Q: The target is the bacterial RNA-binding protein Hfq: MAVQHRGALQNSFLNRLRKSRTQTTVHLMNGVRLRGTVAAFDEFCIWLSTSGNQQLVFKHAISTIVPSKPISLGEPGEPEPREPKPESPNA

The starting binder is: QVEEIFDAFELLAEAPSRKKNSSFGVKFYPAPASFKDGHDRLVVISVTFKGSKKRDEFFRKVRERFEKNAGSKTLAEIFFEVAKEFVEEES

A: All structures and outcomes here are computed rather than measured, with each effect drawn from comparing predicted interfaces.

Q: Does p.Pro32Ile + p.Ala76Leu give the binder better affinity than the starting design, our first reference?

A: No, predicted affinity is poorer, so the reference stays. The binder's loop loses Pro32's contact with target Asn30. Its new Leu76 reaches target Leu56 and Phe58, but neighbouring Leu75 leaves target Cys45. Either replacement could be responsible.

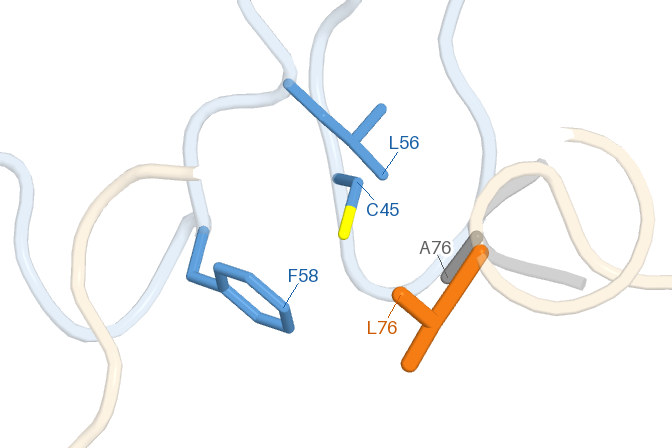
Binder p.Ala76Leu is shown with the old side chain gray, the new one orange, and target Cys45, Leu56 and Phe58 blue. Each close-up shows one of several predicted models, with close polar atoms joined by dashes; some don't hold up in repeat predictions, and the text doesn't count them.

Q: I'm worried p.Pro32Ile + p.Leu42Ile might wreck binding. Should I be?

A: Yes, binding is predicted to worsen, and the pair is dropped. The contact with target Asn30 goes again, while binder Ile42 only grazes target Phe58. Both rounds cast suspicion on replacing the loop-stiffening proline, though neither isolates it.

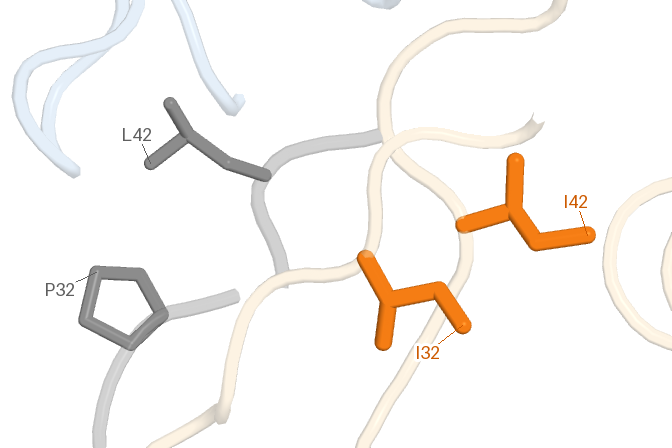
Binder p.Pro32Ile + p.Leu42Ile is shown with the old binder laid onto the new pose.

Q: How does p.Ser46Thr change binding?

A: It leaves predicted binding as is, so serine stays. On the binder's contacting strand, Thr46 rests against target Asn53 and hydrogen-bonds to Gln55, both of which serine only brushes, but the closer fit brings no overall gain.

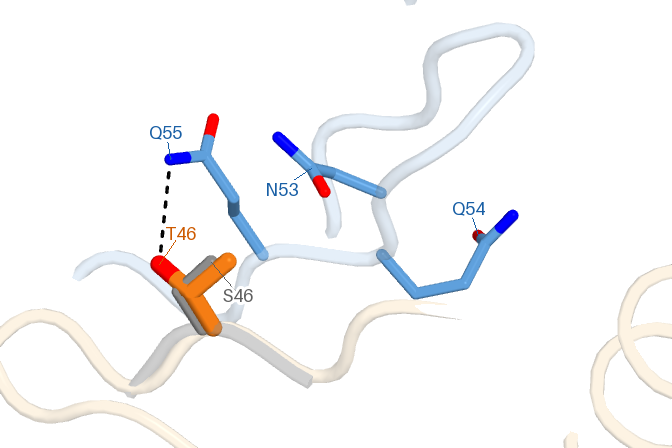
Binder p.Ser46Thr is shown with target Asn53, Gln54 and Gln55.

Q: Is p.Arg55Glu predicted to improve on the reference?

A: Yes, it is a predicted improvement and becomes the reference. In the binder's second helix, Arg55 touches target Ser51 and hydrogen-bonds to its backbone. Glu55 instead bonds to target Gln54 and the backbone of Gly52 and Asn53. A shorter hydrogen-bond acceptor seems to suit this turn. Binder Ser46 also gains a bond to target Asn53, and binder Phe49 meets target Gln54.

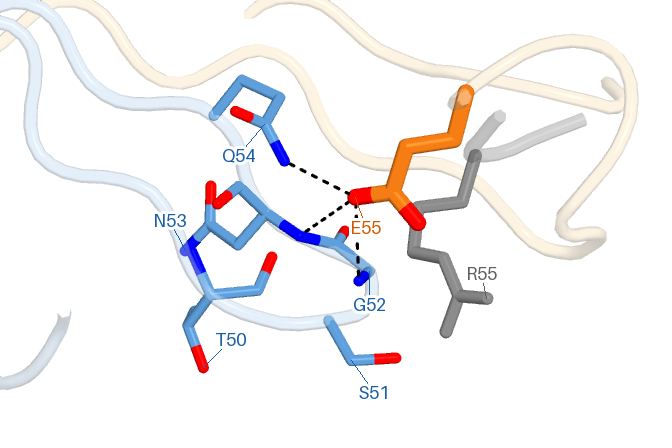
Binder p.Arg55Glu is shown with target Thr50 through Gln54.

Q: Does p.Phe79Asn give better affinity than this new reference?

A: No, predicted affinity is far poorer, and it is discarded. Phe79, in the binder's third helix, lies against target Trp47, Gln54, Gln55 and Leu56. With asparagine, no reliable bound arrangement emerges, probably because a small polar group cannot cover this largely hydrophobic patch.

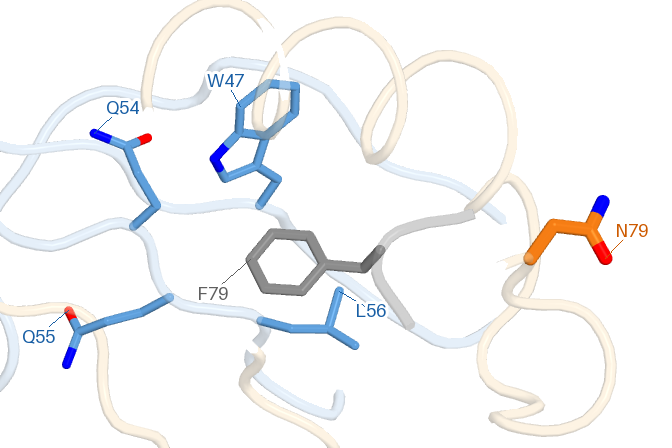
Binder p.Phe79Asn is laid onto the earlier pose beside target Trp47, Gln54, Gln55 and Leu56.

Q: Should I worry about p.Phe6Met + p.Phe35Met?

A: No, it seems to leave predicted binding alone, and the reference stands. Binder Met6 still touches target Phe58, while binder Met35 keeps target Met29 and Ala61 and adds His60. Flexible hydrophobic chains apparently substitute for these rings.

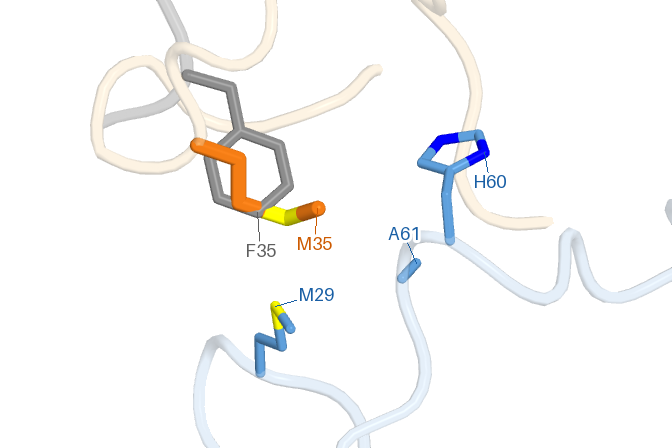
Binder p.Phe35Met is shown with target Met29, His60 and Ala61.

Q: Explain briefly how p.Arg41Thr + p.Ile45Trp changes binding.

A: It severely erodes predicted binding and is rejected. In the reference, binder Arg41 touches target His60, and binder Ile45 lies against target Leu56, their backbones hydrogen-bonded. The variant cannot be placed with confidence. Bulky tryptophan may disrupt the strand pairing, but its effect is not isolated.

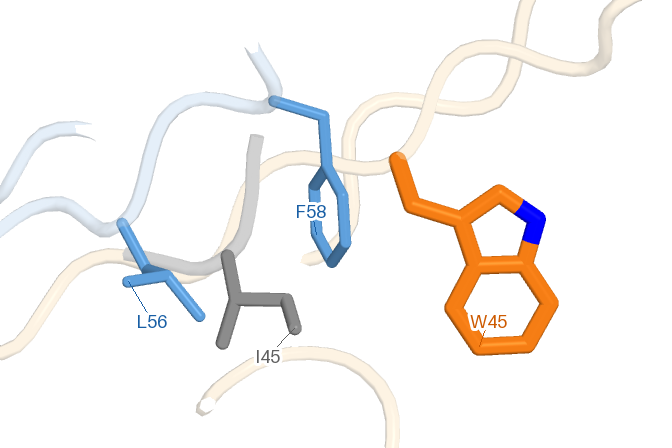
Binder p.Ile45Trp is laid onto the earlier pose beside target Leu56 and Phe58.

Q: With binder Glu55 present, is p.Ser46Thr an improvement?

A: No, it is predicted to be roughly equal, and serine stays again. Threonine shifts this position's hydrogen bond from target Asn53 to Gln55, while binder Thr48 takes up a bond to target Asn53. It looks like an even trade.

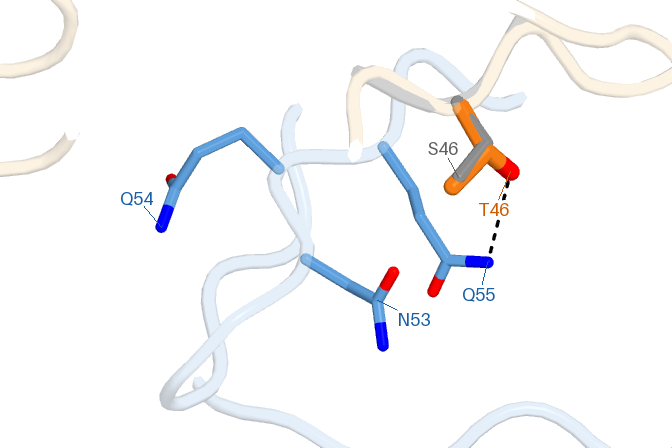
Binder p.Ser46Thr is shown beside target Asn53, Gln54 and Gln55.

Q: Does p.Arg41His give better affinity?

A: No, predicted affinity is about equal, so arginine remains. This binder loop position loses its contact with target His60, which suggests that contact contributes little.

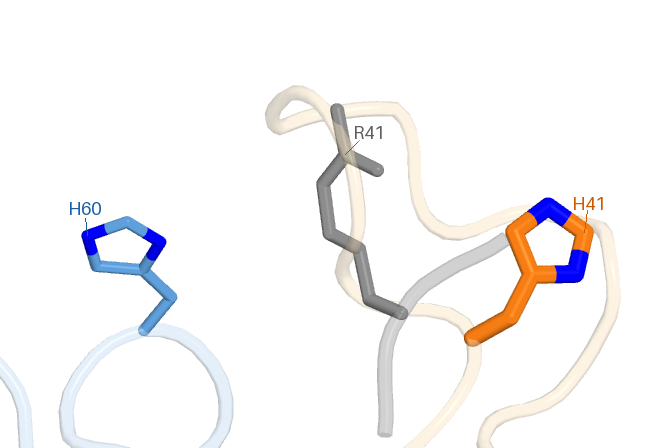
Binder p.Arg41His is shown with target His60.

Q: Could p.Lys68Ile wreck binding?

A: No, it is expected to leave binding alone, and it is not kept. Neither side chain at this spot in the binder's second helix makes lasting contact with the target.

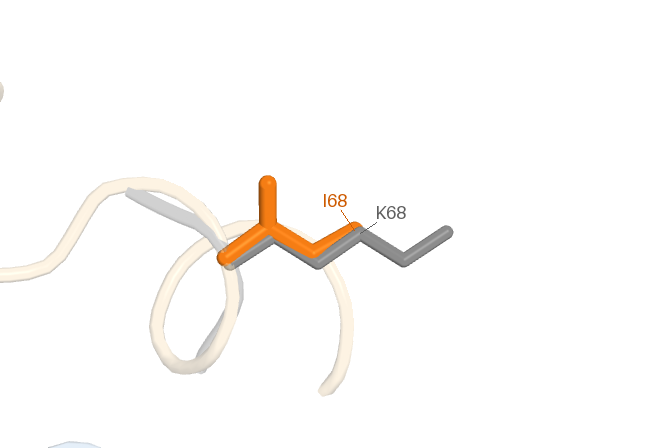
Binder p.Lys68Ile is shown with no target residue near enough to draw.

Q: What does p.Glu55Val do to binding?

A: It erodes predicted binding, so glutamate stays. Valine touches target Ser51 and Gly52, but its nonpolar side chain cannot make glutamate's hydrogen bonds, which likely explains the decline. Binder Arg63 and Leu75 also leave target Trp47, and the former comes near the like charge of target Arg18.

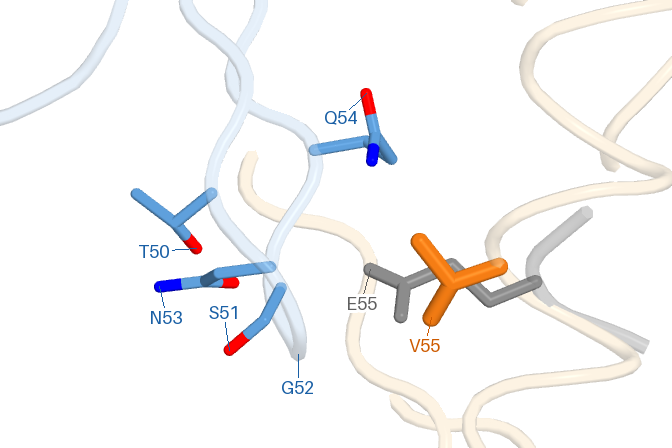
Binder p.Glu55Val is shown with target Thr50 through Gln54.

Q: Is p.Phe6Asn an improvement on the reference?

A: No, the prediction is roughly equal, and the reference holds. The binder's first helix gives up Phe6's contact with target Phe58, so that contact appears dispensable.

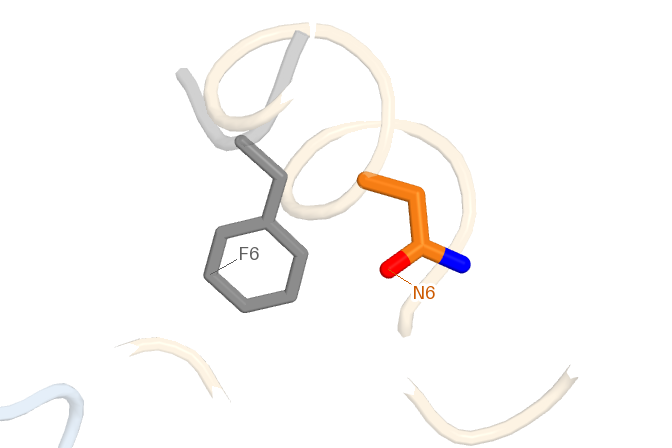
Binder p.Phe6Asn is shown with the old binder laid onto the new pose.

Q: Does p.Phe58Leu + p.Phe66Leu in the binder give better affinity?

A: No, modelled affinity is poorer, so both rings stay in the second helix. Binder Leu58 still meets target Gln54, but binder Leu66 loses the ring's contacts with target Ala40 and Asp42. Shorter reach may be the cause, although the replacements come together and binder Glu55 also loses its bond to target Asn53.

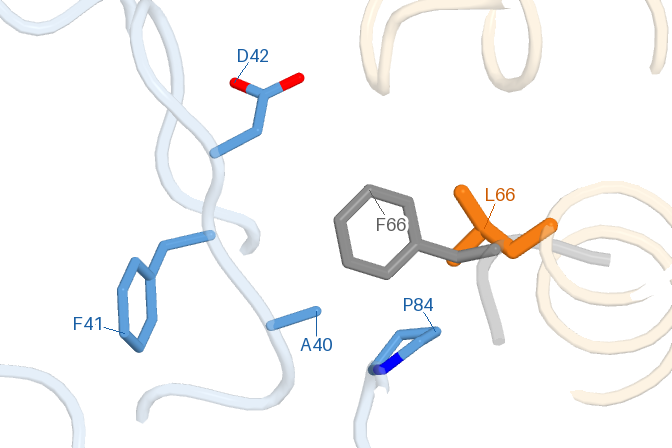
Binder p.Phe66Leu is shown with target Ala40, Phe41, Asp42 and Pro84.

Q: I'm worried about p.Val44Ile. Should I be?

A: No, predicted binding holds steady, and valine stays. This binder strand position keeps target Leu34 and Gln55 while trading Val57 for Leu28. Either branched hydrophobic residue seems to fit.

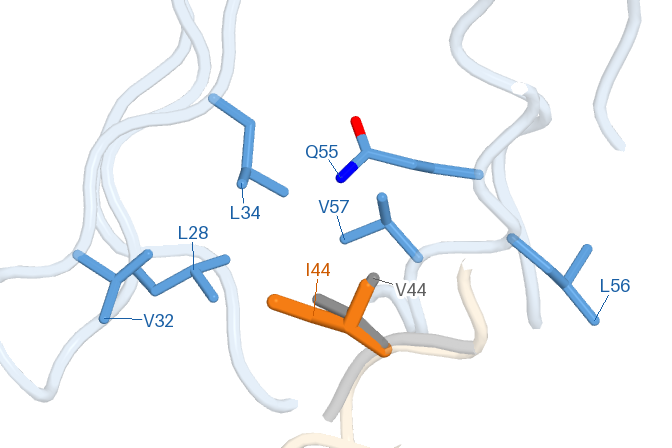
Binder p.Val44Ile is shown with target Leu28, Leu34, Gln55 and Val57.

Q: How does p.Arg41Leu change binding?

A: It leaves computed binding as is and is not adopted. Leucine touches target His60 as arginine does, so the binder appears not to need a positive charge here.

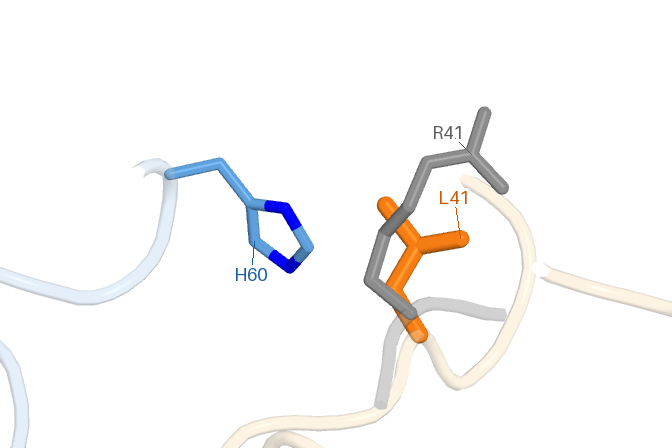
Binder p.Arg41Leu is shown with target His60.

Q: Is p.Val47Pro predicted to be an improvement?

A: No, it is a predicted step backward and is dropped. Binder Val47 pairs its backbone with target Gln54. Proline, which lacks an amide hydrogen, loses that bond, and the backbone bond from binder Phe49 to target Gly52 goes too. This end of the strand pairing seems to fray.

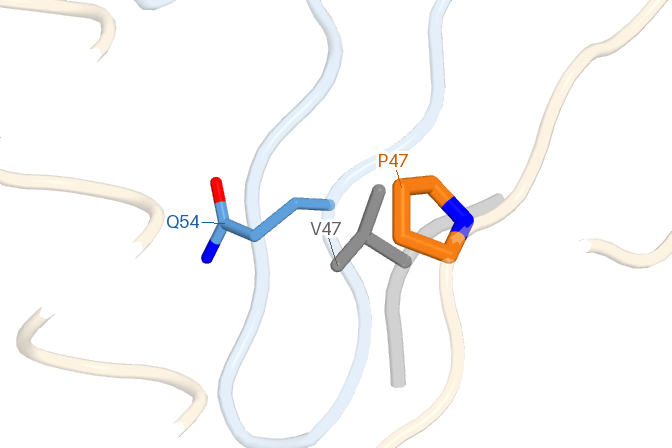
Binder p.Val47Pro is shown with target Gln54.

Q: Does p.Glu55Asn + p.Arg63Met give better affinity?

A: No, predicted affinity is about equal, and the reference stays. Binder Asn55 hydrogen-bonds to target Gln54 and the backbone of Thr50, Ser51 and Asn53. Binder Met63 keeps target Trp47 and adds Ala39. Hydrogen bonding may therefore matter more than charge at position 55, though methionine could be masking a cost.

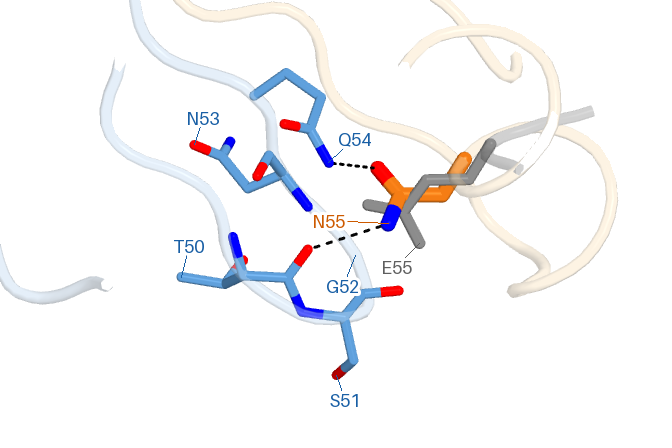
Binder p.Glu55Asn is shown with target Thr50 through Gln54.

Q: Should I worry that p.Val43Asp + p.Gly71Asp might wreck binding?

A: No, it is predicted to enhance binding and becomes the reference. Binder Asp43 keeps the backbone bond to target Phe58 and the contact with Ala61, gives up Leu28, and gains a hydrogen bond to His60, a good partner for a carboxylate. Binder loop position 71 has no lasting target contact before or after. Asp43 is thus the likelier contributor, but this round does not separate them.

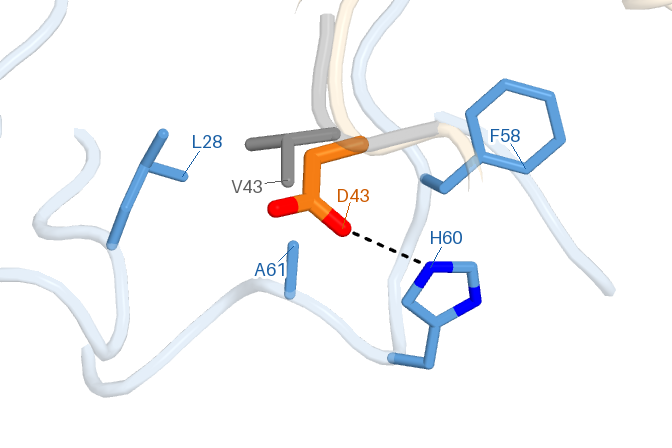
Binder p.Val43Asp is shown with target Leu28, Phe58, His60 and Ala61.

Q: Explain how p.Leu75Trp changes binding.

A: It sharply erodes predicted binding, so leucine stays. In the binder's third helix, Leu75 nestles among target Ala40, Phe41, Asp42, Cys45, Trp47 and Leu56. Tryptophan loses target Phe41, Cys45 and the backbone hydrogen bond to Asp42, while binder Phe59, Arg63 and Phe66 also lose contacts. It is probably too large for the hollow.

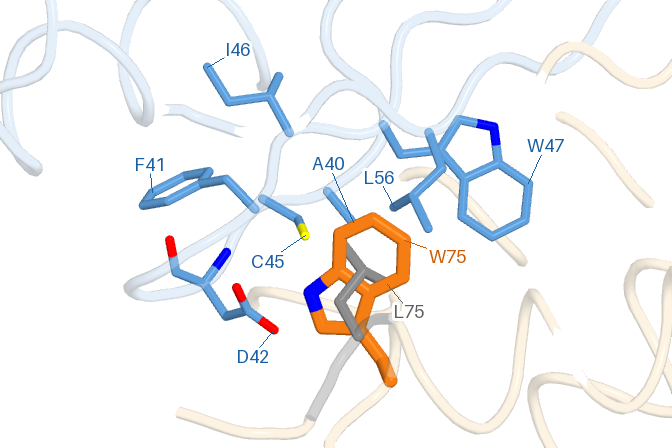
Binder p.Leu75Trp is shown with target Ala40, Phe41, Asp42, Cys45, Trp47 and Leu56.

Q: Which design is best overall?

A: The one carrying p.Val43Asp + p.Arg55Glu + p.Gly71Asp, which has a confidently modelled interface and is predicted to bind far better than the start. Its sequence is: QVEEIFDAFELLAEAPSRKKNSSFGVKFYPAPASFKDGHDRLDVISVTFKGSKKEDEFFRKVRERFEKNADSKTLAEIFFEVAKEFVEEES

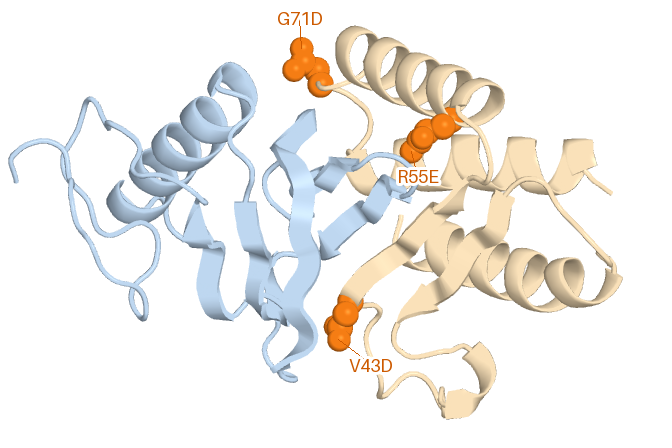
The whole final complex is shown with the target pale blue, the binder pale orange and the side chains that differ from the start as orange spheres.

Q: What does this target want from a binder?

A: The predictions favor a binder strand whose positions 43, 45, 47 and 49 pair backbones with target Phe58, Leu56, Gln54 and Gly52. Beside it, they favor hydrophobic helix residues covering the target's surface from Ala39 and Ala40 across Trp47 to Leu56: leucine at binder position 75, phenylalanine at 79, and probably the rings at 58, 59 and 66.

At the edges, they favor compact hydrogen-bonding side chains: glutamate, or perhaps asparagine, at binder position 55 for the target's turn around Gly52, and probably aspartate at binder position 43 for target His60. Binder positions 6, 35, 41, 44, 46 and 68 tolerate some variation without gain.

They argue against proline at binder position 47, valine or arginine at 55, tryptophan at 75 and asparagine at 79. On the weaker evidence of paired replacements, they also discourage tryptophan at 45 and isoleucine in place of binder Pro32.